Tuning an antibody Fv against MazF2

The target is the probable endoribonuclease MazF2 of Mycobacterium tuberculosis.

Target sequence: MRRGELWFAATPGGDRPVLVLTRDPVADRIGAVVVVALTRTRRGLVSELELTAVENRVPSDCVVNFDNIHTLPRTAFRRRITRLSPARLHEACQTLRASTGC

Starting Fv, numbered sequentially along each chain: VH: EVQLLESGGGLVQPGGSLRLSCAASGFTLSEYDMSWVRQAPGKGLEWVSSIESSGGSTYYADSVKGRFTISRDNSKNTLYLQMNSLRAEDTAVYYCARTPPPSESSSWAFDVWGQGTTVTVSS VL: QAVLTQPASLSASPGASASLTCTLRSGISAERYRIYWYQQKPGSPPQYLLRYVSDFNKQQGSGVPSRFSGSKDASANAGILLISGLQSEDEADYYCMIRRDEKRVFGGGTKLTVL

The two are predicted to dock like this:
């Protein structure tokens, strides 16, 4: 898996899509990968980055929920869904900044 | 040129029904979230309803839930609002409005508005 | 209690600045929401002005002059629209909006008079 990819993965809350945040190529070396869960529930919060099926090649409209960050082992990753564009990944970083207050 | 044109407004009695139309031009309506926003005479803006571009999920203000139905016909590039059980407080100018995809700089905003169509509910 | 509250009117002189407030209801934090602003002139539909989240996450609407800017006042639990260098054409109604859950919520609007 690479930074900016969306993967279907096993999380503590069940199997769901996640966005990979850990920078390349560190994910393959340390065995633990930082991810953010995608959710279909959208609350309109600044900690949410909206993705659409049309624009982002996801199965349905959803959000990357930066209040739902995990560290997952490499073995948790099931299959790759897509990869965000550099512009969308930049927005993801801005959303993380808004969510954390940094 | 991107445009939205509402029609179907008019005078109707309380308890009556009306169907509003919003013809879109210059863009493919089904690629955008679409909404109805109304403005009573001399009053502010009130969001009424939205329909998602993907999946067709619909949402309503509490004041219209169960009485109004938003829909679209992609083959006609047209948004609709079916209004049933109309009340005097539904009297307003009704605007249709477009929300761009999240990849555009104005996501979740209403970036294009129609000119509005007037609905008057009066005995 | 209204979700968003705006003063009904505000007056300011040409060339001055106007600060338009949009206060969120107690229990709903302005810090956690994107604040959208719209301008409406008499007889016209509203026009999108800008969105503000933070100084690092904001967006100007197409063709909107840079003298329009957004901010937040955490102590007042409010979004702010600042209009600097006021011109006569800025005389209009101004609405704030948030998306909360799957709904859009507007403030009551502020009528800005430029005298």

All structures and binding effects here are computed rather than measured, so they may be mistaken.

Design 1. What does heavy-chain P101→E / light-chain V53→E / light-chain E102→D do to the starting design? The proline rests on target E55, the valine on target V46, and the glutamate forms a salt bridge with target R42. Prediction: the modelled interface deteriorates sharply, and the start remains the working design. No reliable pose emerges. Placing acids beside acidic E55 and nonpolar V46 is a plausible cause, though the effects cannot be separated.

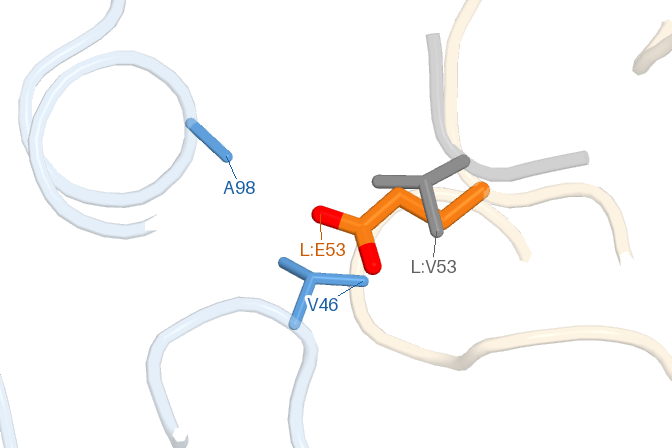
Light-chain V53→E near target V46 and A98, with the old side chain gray, the new one orange and target residues blue. The close-ups each come from a single predicted structure, whose polar contacts are dashed; the text goes by what most predictions agree on, which may be fewer bonds.

Design 2. Light-chain F56 lies against target R97, R99 pairs with target E50 but sits near the like charge of target R42, and E102 pairs with R42. What follows from light-chain F56→T / R99→N / E102→D? Prediction: the modelled interface holds level, and the mutations are dropped. D102 keeps its salt bridge, T56 makes a backbone hydrogen bond to target Q94, and N99 only grazes the target. Removing an attraction and a repulsion together may roughly cancel out.

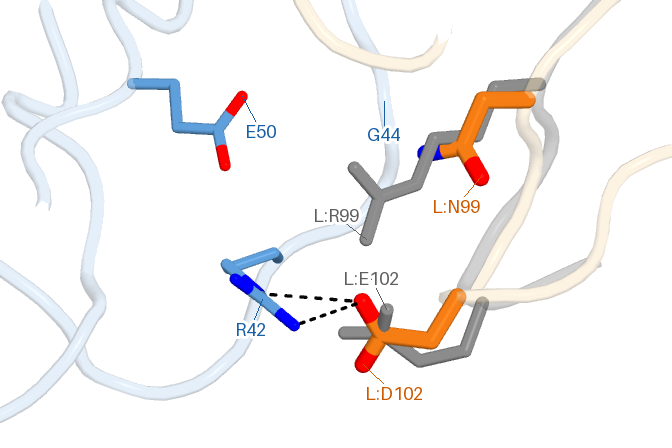
Light-chain R99→N / E102→D with target R42, G44 and E50.

Design 3. How does heavy-chain S103→N / light-chain R32→D / light-chain F56→Q fare? The serine hydrogen-bonds to target E55, the arginine touches target L45 and bonds backbone to backbone with V46, and the phenylalanine meets target R97. Prediction: little changes, and the working design stands. Heavy-chain N103 trades E55 for contact with target R88. Light-chain D32 keeps the V46 bond, which needs no particular side chain and may explain why the charge reversal is tolerated.

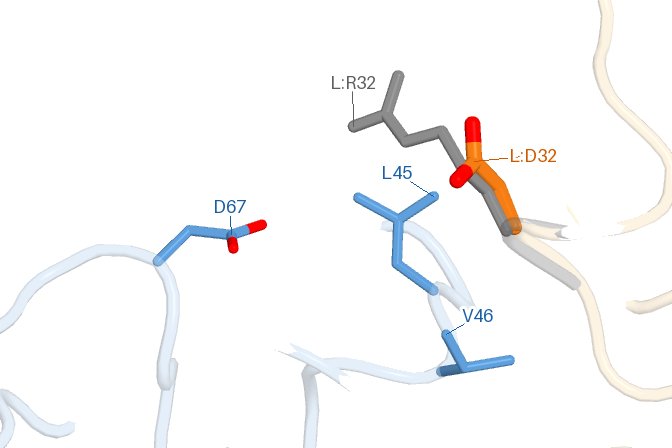
Light-chain R32→D with target L45, V46 and D67.

Design 4. Heavy-chain E52 forms a salt bridge with target R42 close to the target's acidic D61, while light-chain E31 just brushes target V46. What happens with heavy-chain E52→D / light-chain E31→G? Prediction: the modelled interface deteriorates, so the pair is set aside. In this setting D52 loses the salt bridge yet stays near D61, which may leave repulsion without compensation. The glycine's share is unknown.

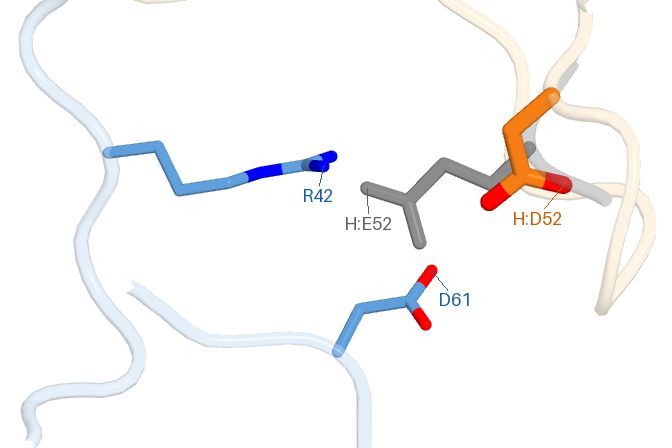
Heavy-chain E52→D with target R42 and D61.

Design 5. What comes of heavy-chain S103→Q / light-chain V53→M, which lengthens both the serine bonded to target E55 and the valine against target V46? Prediction: a severe deterioration of the modelled interface, and neither mutation is kept. The Fv finds no dependable placement, so there are no contacts to explain the loss.

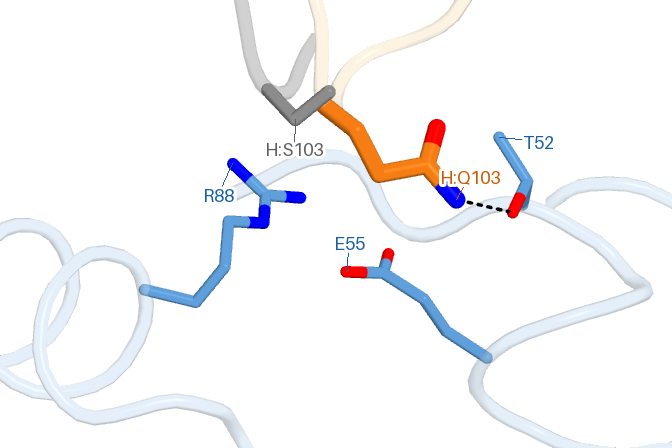
Heavy-chain S103→Q with target T52, E55 and R88.

Design 6. Heavy-chain E31 has no lasting target contact, and light-chain R99 sits near both target E50 and R42. What is the effect of heavy-chain E31→Y / light-chain R99→F? Prediction: the modelled interface improves greatly, and this becomes the working design. Y31 lies on target V54, and F99 covers target R42 and G44. Heavy-chain D33 also gains a salt bridge with R42, and heavy-chain S53 a hydrogen bond to target D61. Added aromatic packing and less repulsion at R42 probably help, but neither mutation can be credited alone.

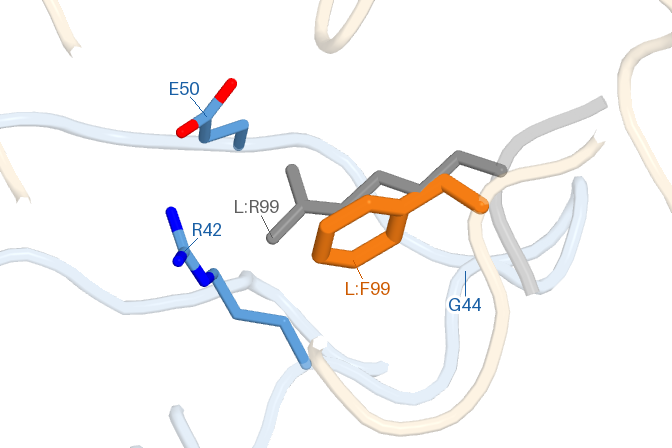
Light-chain R99→F with target R42, G44 and E50.

Design 7. Where does heavy-chain P101→R / light-chain E31→G / light-chain F56→Y lead? The proline contacts target E55, while the other two now only skim target V46 and R97, respectively. Prediction: the modelled interface improves, and all three mutations enter the working design. R101 keeps the E55 contact and adds a salt bridge, Y56 settles against R97, and G31 remains peripheral. The new charge pair is the likeliest contributor.

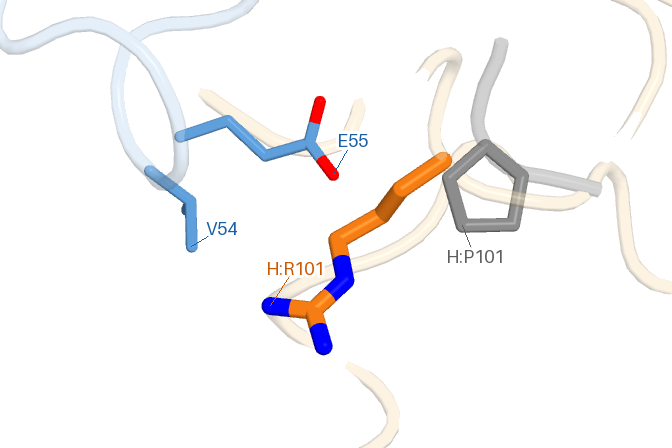
Heavy-chain P101→R with target V54 and E55.

Design 8. Light-chain R34, in CDR-L1, hydrogen-bonds to the backbone of target L45 and E48 and leans on V46. What does R34→Y do by itself? Prediction: the modelled interface deteriorates steeply, and arginine stays. Tyrosine touches L45 and V46 but makes neither bond, and heavy-chain S107 loses its hold on target E50. Arginine can donate hydrogen bonds to several backbone carbonyls at once, a job that ring packing apparently cannot replace.

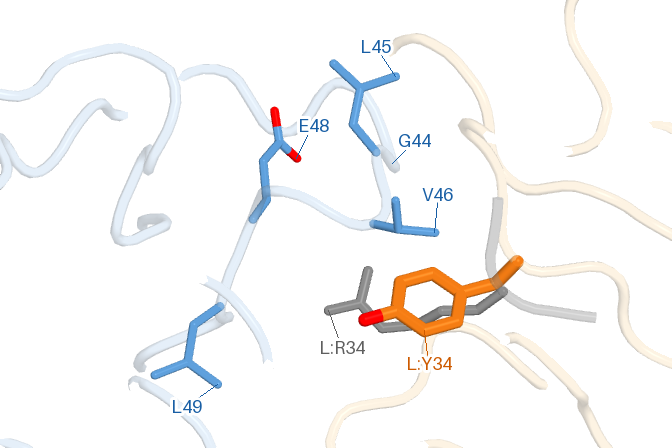
Light-chain R34→Y with target G44, L45, V46 and E48.

Design 9. How does heavy-chain E52→W play out, given that the glutamate lies against target R42 and pairs with its charge? Prediction: the modelled interface deteriorates, leaving the working design unchanged. Tryptophan spreads over target R40, R42, E50, D61 and C62 and hydrogen-bonds to both acids. However, the R42 salt bridge and the bond from heavy-chain S107 to E50 disappear, and the broader contact seems not to repay them.

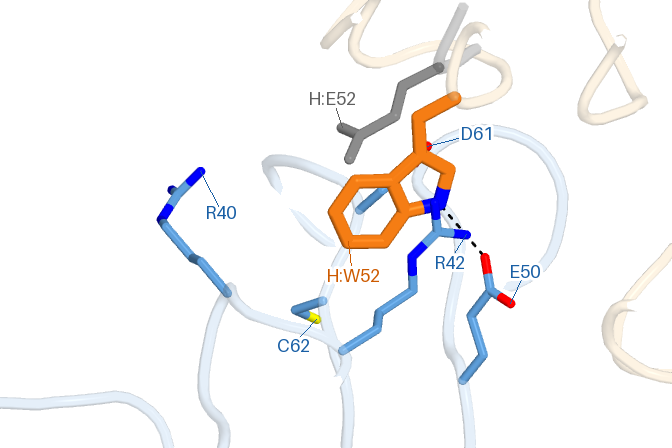
Heavy-chain E52→W with target R40, R42, E50, D61 and C62.

Design 10. Heavy-chain S103 bonds to target E55, light-chain R100 grazes target R43, and light-chain D101 bonds backbone to backbone with R43. What about heavy-chain S103→K / light-chain R100→Q / light-chain D101→W? Prediction: a poorer modelled interface, so none is carried forward. Q100 stays marginal, and W101 keeps the backbone bond while adding contact with target T41. K103 touches E55 without a hydrogen bond or salt bridge, and heavy-chain S107 releases target E50. Those lost polar contacts may outweigh the added packing.

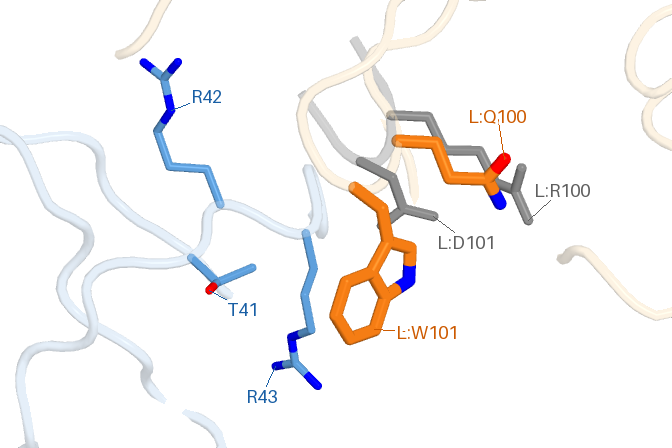
Light-chain R100→Q / D101→W with target T41, R42 and R43.

Design 11. What results from heavy-chain R101→P / light-chain V53→F / light-chain F99→L? The arginine pairs with target E55, the valine meets target V46, and the phenylalanine covers target R42 and G44. Prediction: the modelled interface deteriorates drastically, and the working design is retained. No trustworthy pose remains. Disturbing three separate contacts may be too much, but the blame cannot be divided.

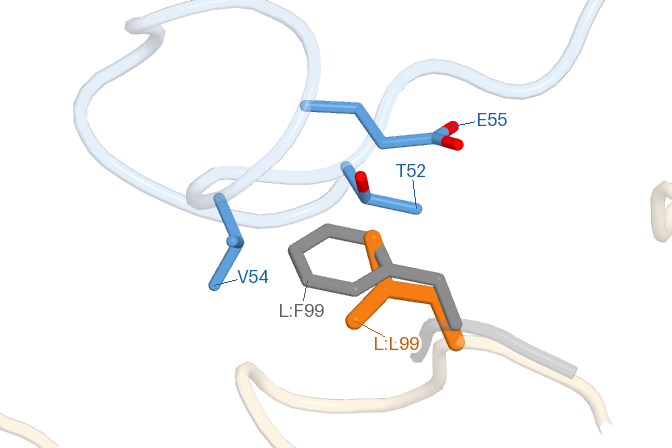
Light-chain F99→L, with the old binder laid onto the new pose and target T52, V54 and E55 drawn.

Design 12. Heavy-chain S53 hydrogen-bonds to target D61, and heavy-chain P102 sits on target E50 and T52. How does the interface respond to heavy-chain S53→R / P102→N? Prediction: it deteriorates in the model, and both mutations are discarded. R53 forms a salt bridge with target E55, and N102 bonds to target E50, T52, E55 and R88. Meanwhile heavy-chain Y31 leaves target V54 and heavy-chain S103 loses its E55 bonds, so the new contacts may displace more useful ones.

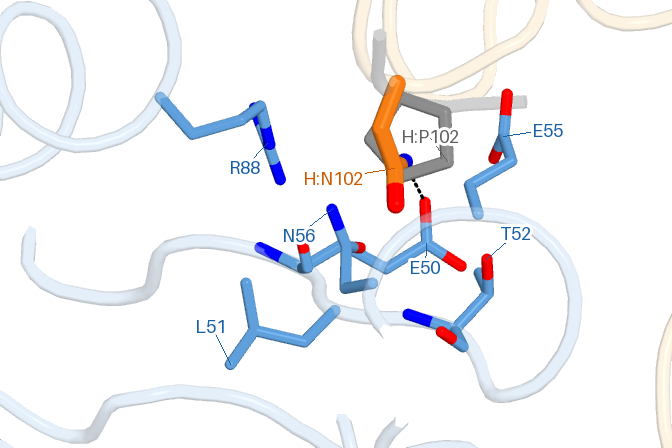
Heavy-chain P102→N with target E50, T52, E55 and R88.

Design 13. What does heavy-chain R101→P / heavy-chain W108→Y / light-chain R34→Y bring? R101 pairs with target E55, W108 spans target R42, G44, E50 and V63 and bonds to E50, and R34 holds the target backbone at L45 and E48. Prediction: the modelled interface deteriorates greatly, and nothing is adopted. P101 has no stable contact, Y108 covers only R42 and E50 without the bond, and Y34 merely rests on target V46. R34→Y alone causes a large loss in design 8, so the cost of W108→Y is unclear.

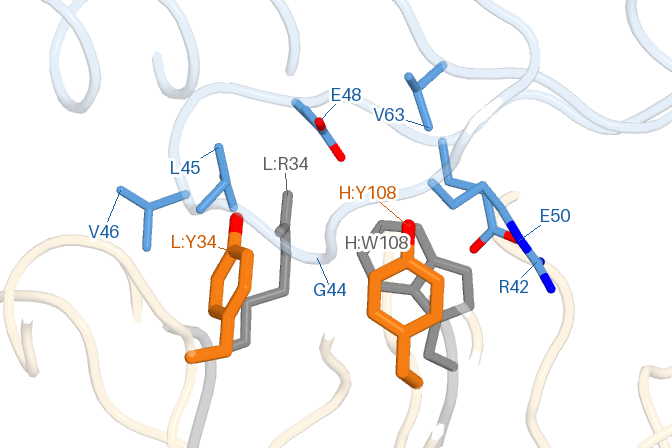
Heavy-chain W108→Y / light-chain R34→Y with target R42, L45, V46, E48, E50 and V63.

Design 14. Light-chain V53 and Y56, both in CDR-L2, touch target V46 and R97, respectively. What follows light-chain V53→M / Y56→H? Prediction: the modelled interface deteriorates slightly, and the working design stays. M53 still meets V46, H56 makes no persistent contact, and heavy-chain W108 loses its bond to target E50. Methionine can evidently fit here, so design 5's large loss may reflect its other mutation or its different background.

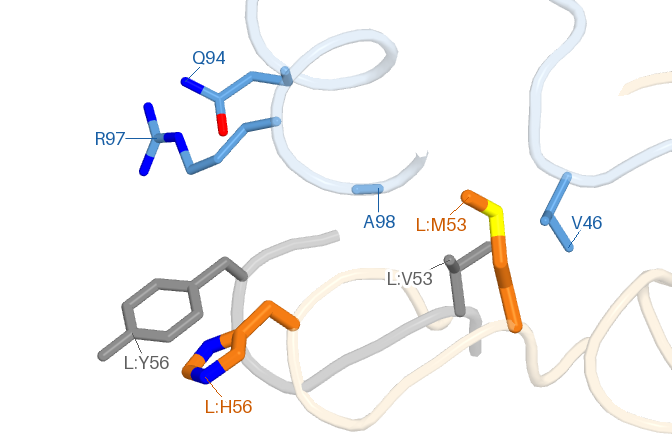
Light-chain V53→M / Y56→H with target V46, Q94 and R97.

Design 15. What happens when heavy-chain R101→P alone replaces the arginine paired with target E55? Prediction: the modelled interface deteriorates, so R101 is kept. Proline hardly reaches E55 and offers no charge. This single mutation supports the inference that the salt bridge contributes to the gain in design 7.

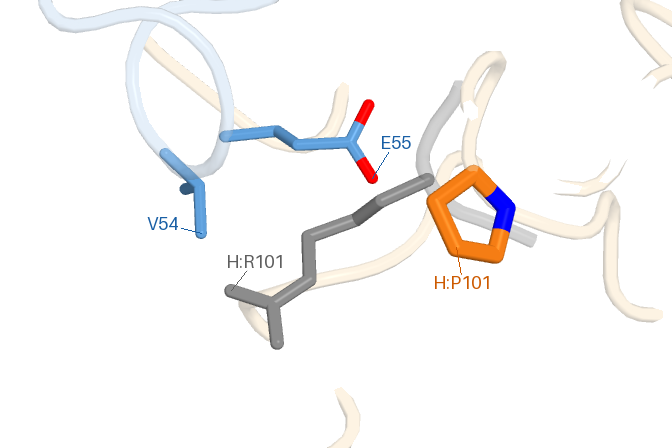
Heavy-chain R101→P with target V54 and E55.

Design 16. Heavy-chain E52 still pairs with target R42 near target D61. What does E52→D do on its own? Prediction: the modelled interface improves slightly, giving a new working design. D52 keeps the salt bridge and remains near D61, while heavy-chain Y59 gains a hydrogen bond to R42. The same mutation loses that bridge in design 4, so the shorter acid probably depends on its surroundings, perhaps on light-chain F99 lying against R42.

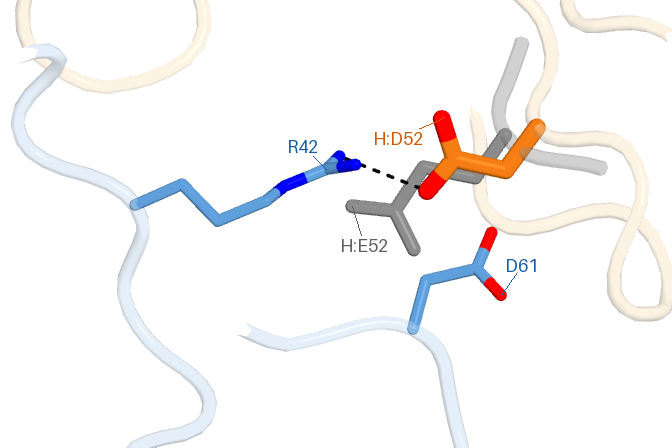
Heavy-chain E52→D with target R42 and D61.

The best overall is design 16, whose modelled interface is confidently placed and greatly improved over the start. It carries heavy-chain E31→Y / E52→D / P101→R and light-chain E31→G / F56→Y / R99→F.

Final Fv: VH: EVQLLESGGGLVQPGGSLRLSCAASGFTLSYYDMSWVRQAPGKGLEWVSSIDSSGGSTYYADSVKGRFTISRDNSKNTLYLQMNSLRAEDTAVYYCARTPRPSESSSWAFDVWGQGTTVTVSS VL: QAVLTQPASLSASPGASASLTCTLRSGISAGRYRIYWYQQKPGSPPQYLLRYVSDYNKQQGSGVPSRFSGSKDASANAGILLISGLQSEDEADYYCMIFRDEKRVFGGGTKLTVL

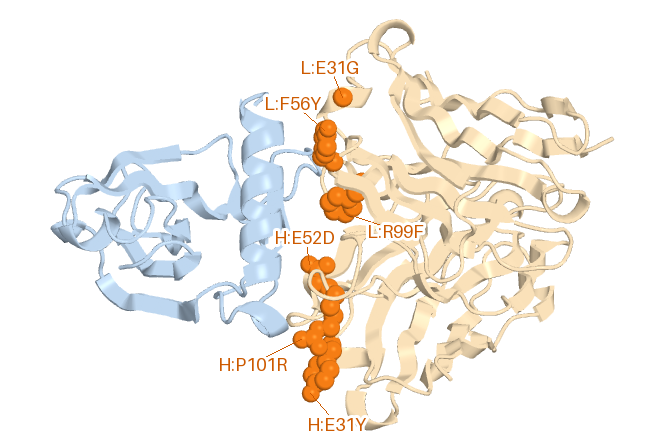
The final complex, with the target pale blue, the binder pale orange and side chains that differ from the start as orange spheres.

Against MazF2, the predictions favor matched charges supported by aromatic packing. Target R42 is best met by acids at heavy-chain 52 and light-chain 102, with light-chain F99 and heavy-chain W108 alongside. Target E55 suits arginine at heavy-chain 101 and a small hydrogen-bonding serine at heavy-chain 103, while heavy-chain Y31 covers neighbouring V54. Heavy-chain P102, S107 and W108 surround target E50. The target stretch from L45 to E48 calls for light-chain R34 to bond to its backbone, with a compact nonpolar residue at light-chain 53 against V46.

The predictions disfavor tyrosine at light-chain 34, proline at heavy-chain 101 and tryptophan at heavy-chain 52, each tested alone. Charged or bulky residues at light-chain 53 and long ones at heavy-chain 103 also look risky, although they appear only in combinations. Extra contacts tend not to improve predicted binding when they come at the expense of established salt bridges and hydrogen bonds.